A target arginine gives this site its character: a long, positively charged side chain in a loop, with an acidic neighbour beside it and greasy surface nearby. It belongs to an alphaproteobacterial thiosulfate/3-mercaptopyruvate sulfurtransferase, and the binder is a nanobody. The structures and rankings here all come from computation; nothing has been measured.

Target sequence: MLVDNRTDDFHLGLSKSGAATEAGTLPGAKNLPHTWITTNAEGAFRDTGALGKLYQAAGIPVSGPQVNFCNTGHLASIGWFVSHELLGNDEALLYDGSMADWTHSGREAEQKIRF

Starting nanobody: QVQLQESGGGSVQAGGSLRLSCVASGSNFSFIFMDWYRQAPGKQRELVAGINMFGGPTYGDFVKGRFTISRDNAKNTVYLQMDSLKPEDTAVYYCAAFALTRGGLSGHYWGHGTQVTVSS

Co-folded model of the target and the binder:
């Protein structure tokens, strides 16, 4: 599963990082925003039961091959940590270059919404 | 370190079929996307089809419906089934891959290409 850890505005193509040449996401990606992983008040991680339910709600399996990405890699480190260390998915990977690398490589982003 | 080897190109009459294959090699890499591009003389390289390791295919607008991309993850091999071929499909077809290691090392890789020629 390709897992986009950006907020939904970036996933849908409504916002673009200055590090990327175009908006959008990796083709076939699902969205698990990093803001779902922690509580708003203190930034503490949710418990593993709650995290598992959020992955299920996003349609993201908690086991098997998985690639975590964002704009430049650091939010996806959080998504990777949750999947790999908290939920026990030893097949979780981090795409450190993320959308910055993807869009500079000349590959097309998937546009969920166009204006 | 990563190598892509295309095969299955050749000559065929219009209306015919060909099946392209591309085998990716590279220890410690996961091939996240494997794609087919083509380039005809005097034209820009264009996406024919792409597929992620989870089986999500994407097709260029001009080839959707005639070509089918698939992959065998156990063999790190991507296939392009080309049916109803037209002379305008004549081009060099390139395999491309995006690959990632467990340490986050990523790379974009290209094969040497295989010629497809469709005669009228």
């Amino acid at each position: 599963m390709l897992v986009d850890n950006r907020t939904d505005d970036f996933h849908l193509g409504l916002s673009k990082s200055g590090a990327a040449t175009e908006a959008g996401t990796l083709p076939g990606a699902k969205n698990l925003p990093h803001t779902w992983i922690t509580t708003n008040a203190e930034g503490a991680f949710r418990d593993t039961g709650a995290l598992g339910k959020l992955y299920q709600a996003a349609g993201i399996p908690v086991s098997g091959p998985q690639v975590n990405f964002c704009n430049t890699g650091h939010l996806a480190s959080i998504g990777w940590f949750v999947s790999h260390e908290l939920l026990g998915n030893d097949e979780a990977l981090l795409y450190d270059g993320s959308m910055a690398d993807w869009t500079h490589s000349g590959r097309e982003a998937e546009q969920k919404i166009r204006f | 370190q990563v190598q892509l080897q295309e095969s299955g190109g050749g000559s065929v009459q219009a209306g015919g079929s060909l099946r392209l294959s591309c085998v990716a090699s590279g220890s410690n890499f996961s091939f996240i996307f494997m794609d087919w591009y083509r380039q005809a003389p005097g034209k820009q390289r264009e996406l024919v089809a792409g597929i992620n390791m989870f089986g999500g295919p994407t097709y260029g607008d001009f080839v959707k419906g005639r070509f089918t991309i698939s992959r065998d993850n156990a063999k790190n091999t991507v296939y392009l089934q080309m049916d109803s071929l037209k002379p305008e499909d004549t081009a060099v077809y390139y395999c491309a891959a995006f690959a990632l290691t467990r340490g986050g090392l990523s790379g974009h890789y290209w094969g040497h290409g295989t010629q497809v020629t469709v005669s009228s």

Residues are numbered straight along each chain, not by an antibody scheme. The arginine is target R107, next to E108. Nearby lie W102 and D101 on a helix, V67, L93 and L94 on strands, and a nonpolar patch of M1, L2 and P65. In the starting model, binder D35 forms a salt bridge with R107. Each variant below is compared with the incumbent, the best design so far.

## F29→Y, F98→L, H108→N

What happens when the starting design takes F29→Y in CDR1 with F98→L and H108→N in CDR3?

The variant outperforms the incumbent in silico, and all three swaps carry forward. L98 keeps the packing of F98 on Y95 and W102. H108 hydrogen-bonds to D101 and R107 and packs on W102 and S105; N108 gives up W102 but hydrogen-bonds to Y95, D101, S105 and R107. Framework Y37 also gains contacts with R107 and E108. A small polar amide probably suits this polar corner. Residue 29 has no steady target contact before or after, so its share is unknown.

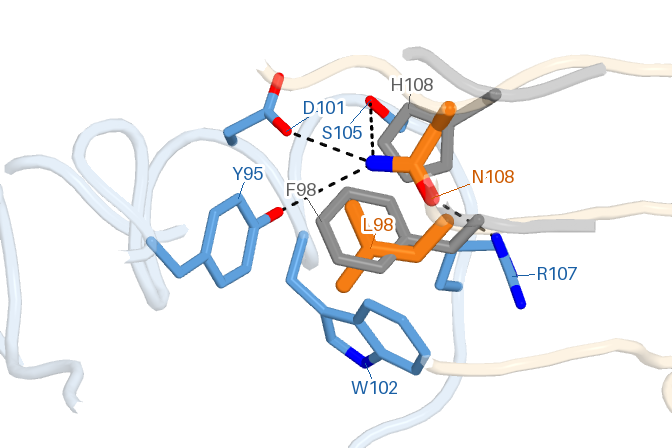
Close-up of H108→N and F98→L, with old side chains gray, new ones orange, and target residues Y95, D101, W102, S105 and R107 blue. Here and below, any dashes link polar atoms that lie close in one sampled model; a bond that most other predictions lack is treated as absent in the text.

## D35→G, A96→L

Can the binder do without the acid at 35 if A96, in CDR3, becomes a larger leucine?

The predicted effect is strongly negative, and the incumbent stays. In the incumbent, D35 holds its salt bridge with R107, while A96 only grazes that arginine. The variant's placement is too uncertain to read new contacts. Glycine has no charge to offer R107, a likely part of the loss, but A96→L may contribute too.

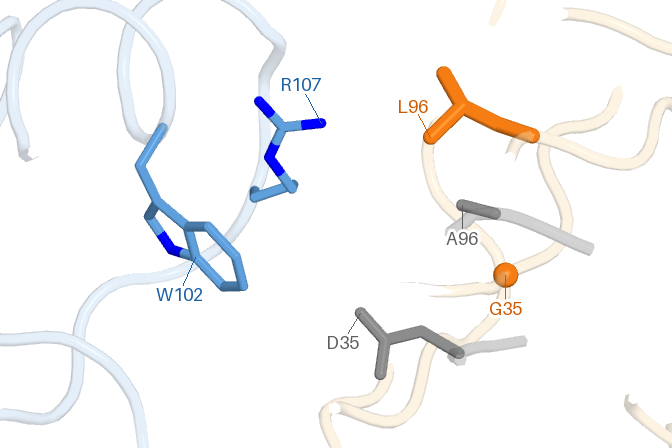
Close-up of D35→G and A96→L beside target residues W102 and R107.

## I32→V, F54→G, T58→S

How does the incumbent fare with three trimmed side chains: I32→V in CDR1, and F54→G and T58→S in CDR2?

This variant is expected to be a far weaker binder, and none of its swaps is kept. V32 still packs on V67, and S58 brushes P27 much as T58 does. The clear change is at 54, where the phenylalanine packs on M1, L2 and P65 and glycine reaches nothing steadily. N52 also loses its packing on L2. Losing the aromatic side chain is the likeliest cause, though the trial doesn't isolate it.

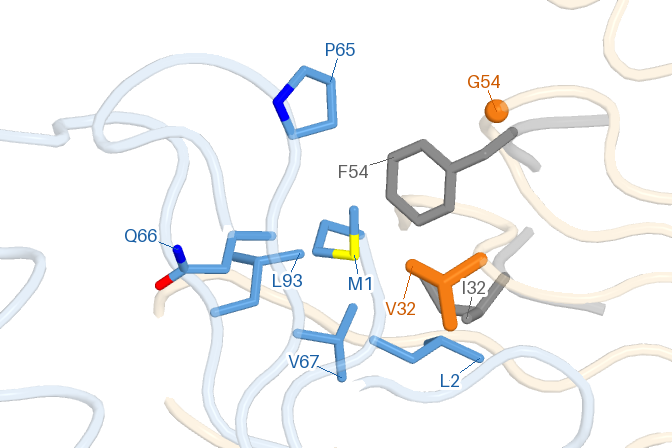
Close-up of F54→G and I32→V near target residues M1, L2, P65, Q66, V67 and L93.

## D35→N, F54→P, L98→K

What if D35 loses its charge, F54 becomes proline and L98 gains a positive charge, all at once?

By the score, the variant is far inferior, so the incumbent remains. Three contacts are put at risk: the D35 salt bridge with R107, the F54 packing on M1, L2 and P65, and the L98 packing on Y95 and W102. No reliable new placement emerges to show which fail. Removing a negative charge and adding a positive one near R107 is plausibly unfavourable, but the three effects can't be separated.

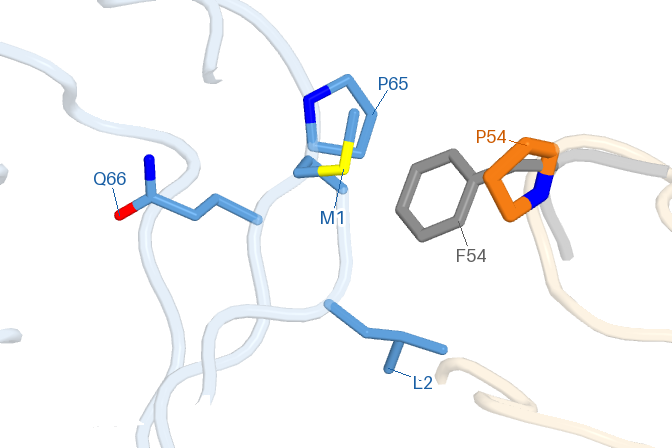
Close-up of F54→P, laid onto the earlier design's pose, with target residues M1, L2, P65 and Q66.

## S30→M, A97→S

Does it help to lengthen residue 30 in CDR1 with S30→M while making the small swap A97→S in CDR3?

The predicted effect is positive, and both swaps join the incumbent. S30 merely grazes L93, whereas M30 packs against it. At 97, the light contact with R107 is the same before and after. The gain plausibly comes from placing a longer nonpolar side chain against a leucine, although S97 can't be ruled out as a contributor.

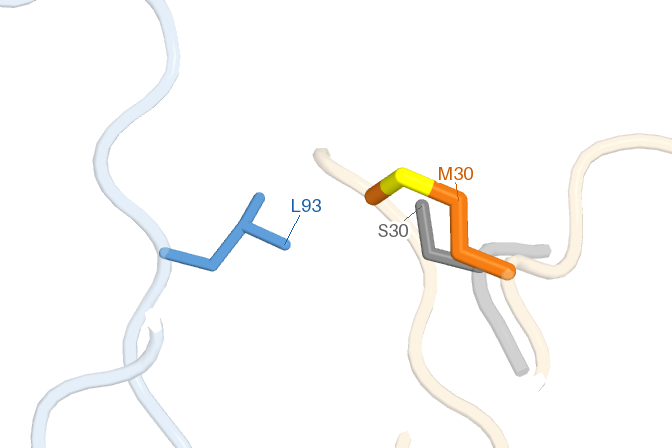
Close-up of S30→M beside target residue L93.

## L100→V, S106→F

Within CDR3, L100→V removes bulk and S106→F adds it: does the exchange pay?

It does in the model: the variant is superior by the score and becomes the incumbent. L100 packs on V67, L93 and Y95, while V100 keeps only a light touch on L93. S106 packs on Y95 alone, but F106 covers V67, L93, L94 and Y95. Y37 gains packing on E108, and M30 loosens from L93. A large aromatic ring probably suits this mostly nonpolar surface better than serine does.

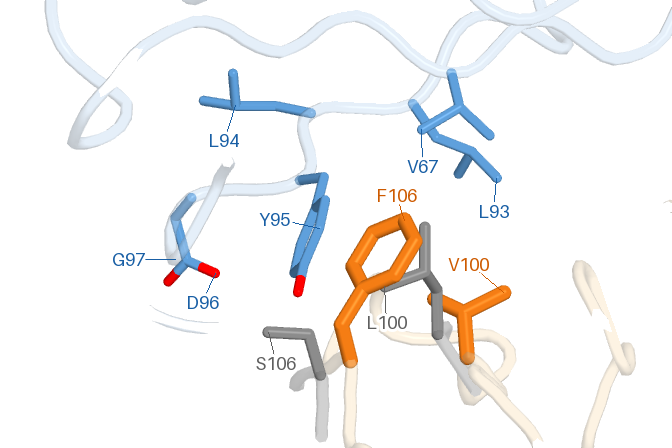
Close-up of S106→F and L100→V with target residues V67, L93, L94, Y95, D96 and G97.

## T58→V, L98→V

Are two valines, T58→V in CDR2 and L98→V in CDR3, tolerated?

No: the variant underperforms in silico by a wide margin, and the incumbent stands. T58 has only a slight contact with P27, while L98 packs on Y95 and W102. The new contacts can't be read with confidence. Valine is shorter than leucine and may fill the space at 98 less well, but the pairing leaves that open.

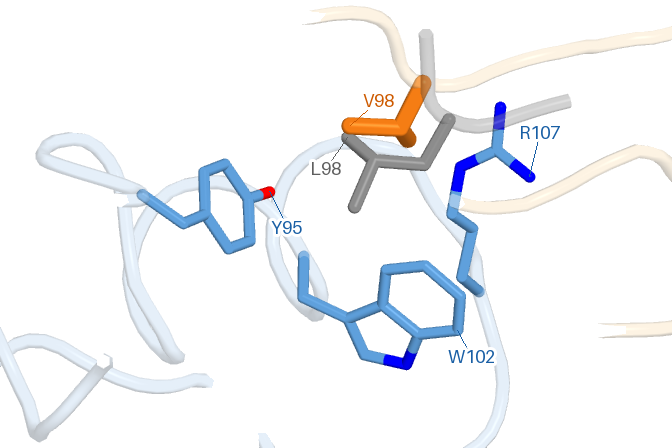
Close-up of L98→V near target residues Y95, W102 and R107.

## F54→Q, S97→W

Can a polar glutamine replace F54 if S97 becomes a bulky tryptophan?

The variant is predicted to bind far more weakly, and the incumbent is unchanged. Q54 makes only light contact with M1, L2 and G28, in place of firm packing on M1, L2 and P65. W97 gains nothing over S97 at R107. N108 picks up a hydrogen bond to S105, but N52 loses its contacts with L2 and P27, and D61 loses its salt bridge with R114. A polar side chain is probably a poor match for the nonpolar patch.

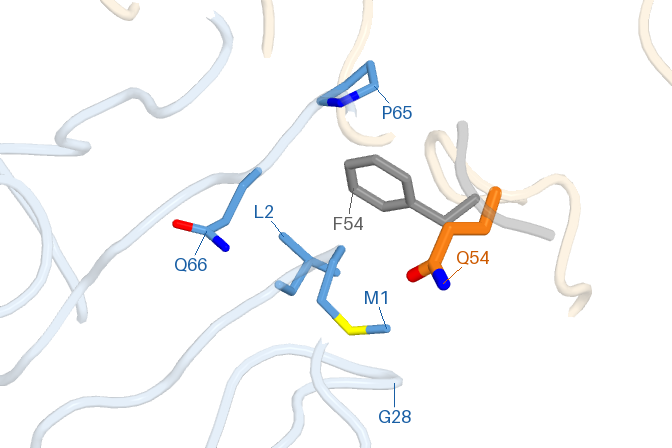
Close-up of F54→Q with target residues M1, L2, G28, P65 and Q66.

## M30→I, F54→L

If the surface near 54 is nonpolar, is leucine enough there, alongside M30→I?

Apparently not: the predicted effect is strongly negative, and neither swap is adopted. L54 packs on M1 but loses L2 and P65. I30 loses even the light touch M30 has on L93. The N52 hydrogen bond to the backbone of P27 and the D61 salt bridge with R114 vanish too. Leucine is smaller than phenylalanine and has no ring, which may explain the poorer coverage.

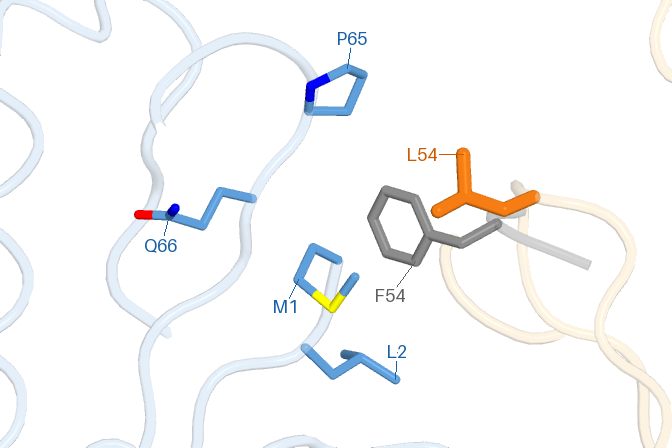
Close-up of F54→L beside target residues M1, L2, P65 and Q66.

## I32→V, V100→L

What follows from trimming I32 to valine while restoring leucine at 100?

The variant is inferior by the score, a plain loss rather than a large one, and the incumbent holds. L100 packs on L93 again, and so does M30. But V32 gives up the packing of I32 on V67 for a slight touch on L2. The smaller side chain at 32 may cost more than the leucine contacts return, though the pair is not separated.

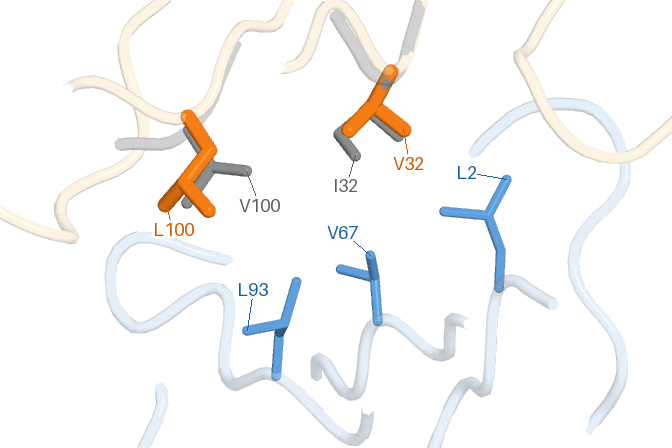
Close-up of I32→V and V100→L near target residues L2, V67 and L93.

## I32→L, F33→L

Do two leucines work side by side in CDR1, at 32 and 33?

The model expects a much weaker binder, and the incumbent stays. I32 packs on V67, and F33 packs on L2, L26, P27 and W102. The variant yields no dependable placement, so what replaces those contacts is unknown. Losing the aromatic ring of F33 is a plausible cost, but I32→L changes at the same time.

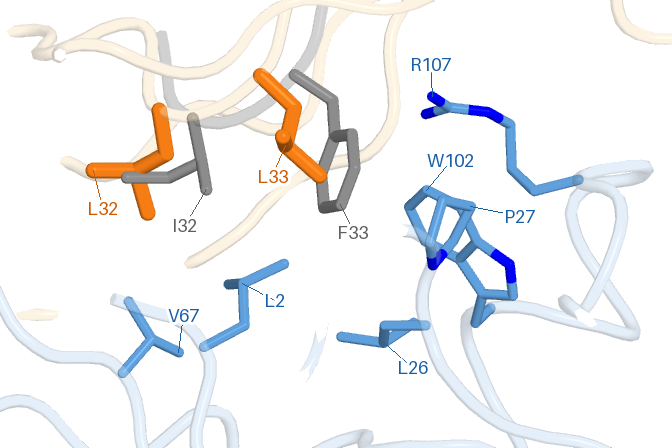
Close-up of F33→L and I32→L with target residues L2, L26, P27, V67, W102 and R107.

## T58→Y, N108→Y

Could two tyrosines, at 58 in CDR2 and 108 in CDR3, add useful contact area?

The variant underperforms by a large margin in silico and is set aside. Y58 does pack on P27, and M30 now packs on P65. Y108 packs on R107 but loses the N108 hydrogen bonds to Y95, D101 and R107. The D35 salt bridge and the Y37 contacts with R107 disappear as well. Tyrosine is probably too bulky for the place asparagine occupies.

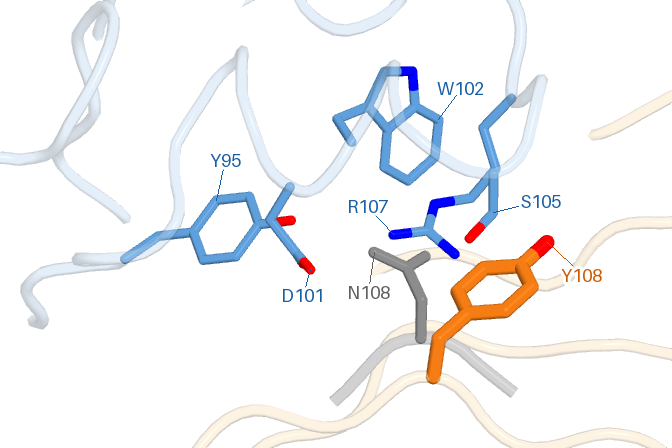
Close-up of N108→Y with target residues Y95, D101, W102, S105 and R107.

## D35→E, S97→R, V100→A

Is a longer acid acceptable at 35 when S97→R and V100→A come with it?

By the score this variant is plainly worse, so the incumbent remains. E35 keeps the salt bridge with R107 and adds packing on W102. R97 gains a backbone hydrogen bond to R107, N108 gains one to S105, and A100 still grazes L93. Against that, Y37 loses its hydrogen bond to R107, N52 its packing on L2, and D61 its salt bridge with R114. Placing a positive arginine near R107 may be unfavourable, but no swap is isolated.

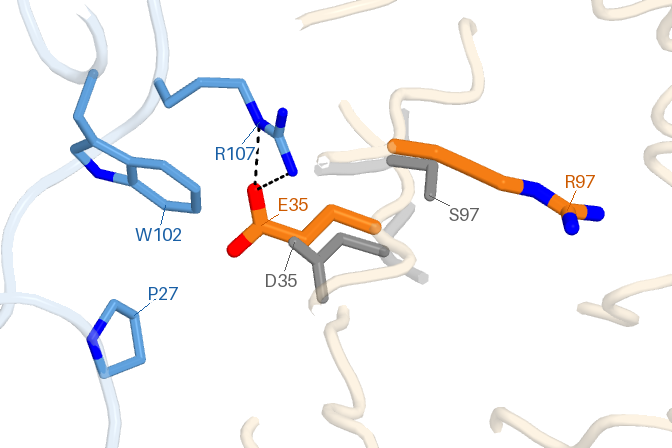
Close-up of D35→E and S97→R near target residues P27, W102 and R107.

## T58→V, S97→R, L98→V

Does S97→R change the picture when T58→V and L98→V are combined?

The predicted effect is strongly negative, and the incumbent is kept. V98 still packs on Y95 but loses W102, while the contacts at 58 and 97 remain slight. The whole binder also shifts, and Y37 and M53 lose contacts with R107, E108 and P65. Valine's smaller size may explain the lost W102 packing; the shift has no clear single cause.

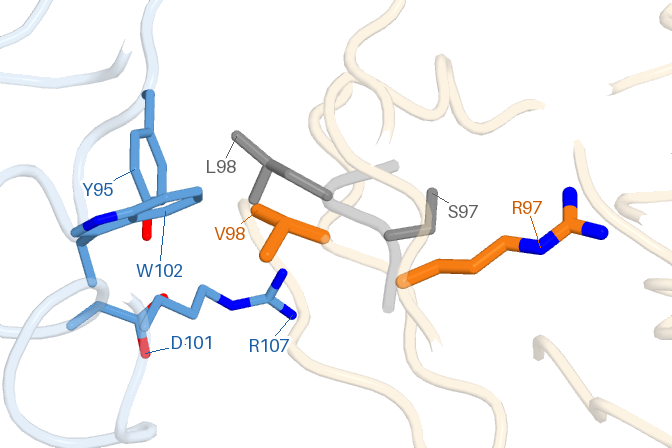
Close-up of L98→V and S97→R with target residues Y95, D101, W102 and R107.

## A96→D, S97→Y, N108→Q

Would CDR3 gain from an added acid near R107, with A96→D, S97→Y and N108→Q together?

The variant is far inferior by the score, and the incumbent stays. A96 packs on R107, S97 touches it lightly, and N108 hydrogen-bonds to Y95, D101 and R107. The replacement contacts can't be trusted. Glutamine keeps the amide but is longer than asparagine, which may disturb a close fit; the other two swaps could matter as much.

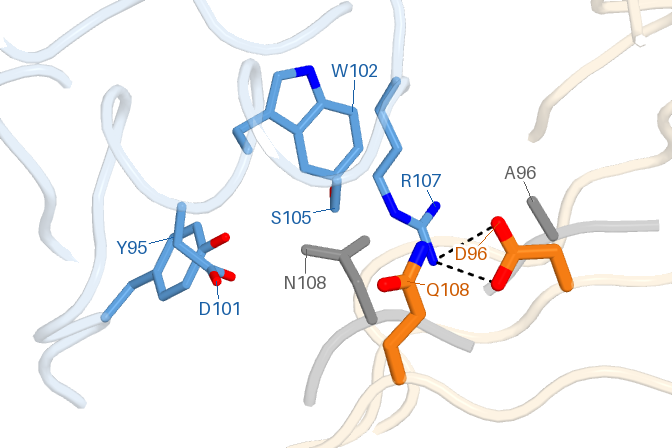
Close-up of N108→Q and A96→D beside target residues Y95, D101, W102, S105 and R107.

## F33→Y, S97→Q, N108→Y

Can F33 accept a hydroxyl, as tyrosine, alongside S97→Q and N108→Y?

A far weaker binder is predicted, and the incumbent survives. F33 packs on L2, L26, P27 and W102, and N108 holds its polar network; neither can be traced reliably in the variant. Tyrosine's added polarity may suit the mostly nonpolar surroundings of 33 poorly, but the swap at 108 is an equally reasonable suspect.

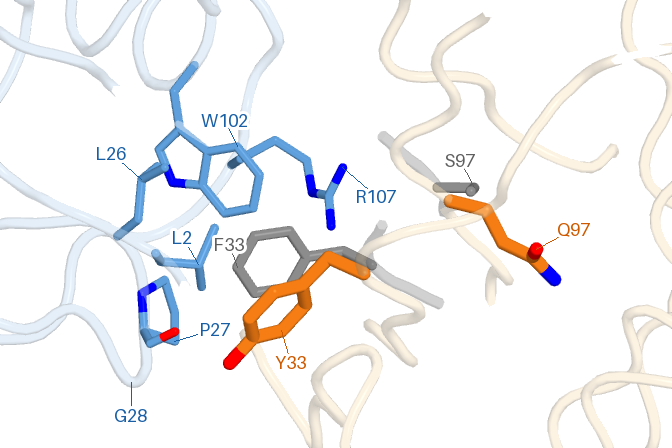
Close-up of F33→Y and S97→Q, laid onto the earlier design's pose, with target residues L2, L26, P27, G28, W102 and R107.

## What this target wants from a binder

The overall best is the variant that brought in V100 and F106, which also carries Y29, M30, S97, L98 and N108. It is predicted to be far better than the starting design, with a confidently modelled interface.

Final nanobody: QVQLQESGGGSVQAGGSLRLSCVASGSNYMFIFMDWYRQAPGKQRELVAGINMFGGPTYGDFVKGRFTISRDNAKNTVYLQMDSLKPEDTAVYYCASLAVTRGGLFGNYWGHGTQVTVSS

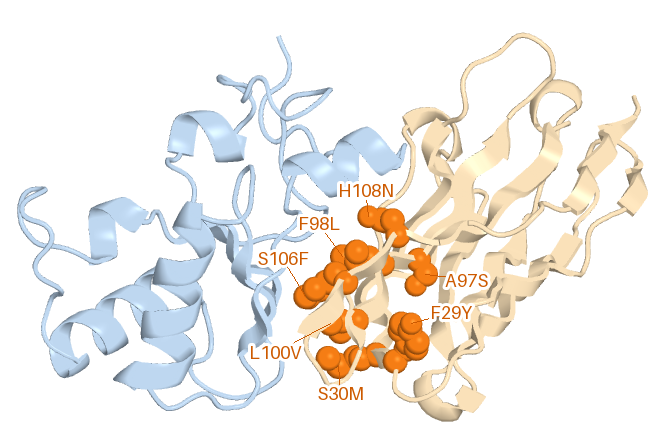
The whole final complex, with the target pale blue, the binder pale orange, and side chains that differ from the start shown as orange spheres.

Around R107, the predictions favor an acid at 35, with aspartate the best seen; glutamate keeps the salt bridge but appears only in a losing combination. They favor asparagine at 108, where tyrosine and glutamine occur only in losing sets. Y37 adds support from the framework.

On the nonpolar surface, they favor phenylalanine at 54 for M1, L2 and P65: glycine, proline, glutamine and leucine all accompany large losses. Phenylalanine at 33, isoleucine at 32 and leucine at 98 also look worth keeping, and a large aromatic at 106 covers V67, L93, L94 and Y95.

The predictions advise against removing the charge at 35, shrinking or polarizing 54, and crowding 108. Bulky or charged swaps at 96 and 97 also appear only in losing variants. Since every variant combines swaps, these are leanings rather than proven single effects.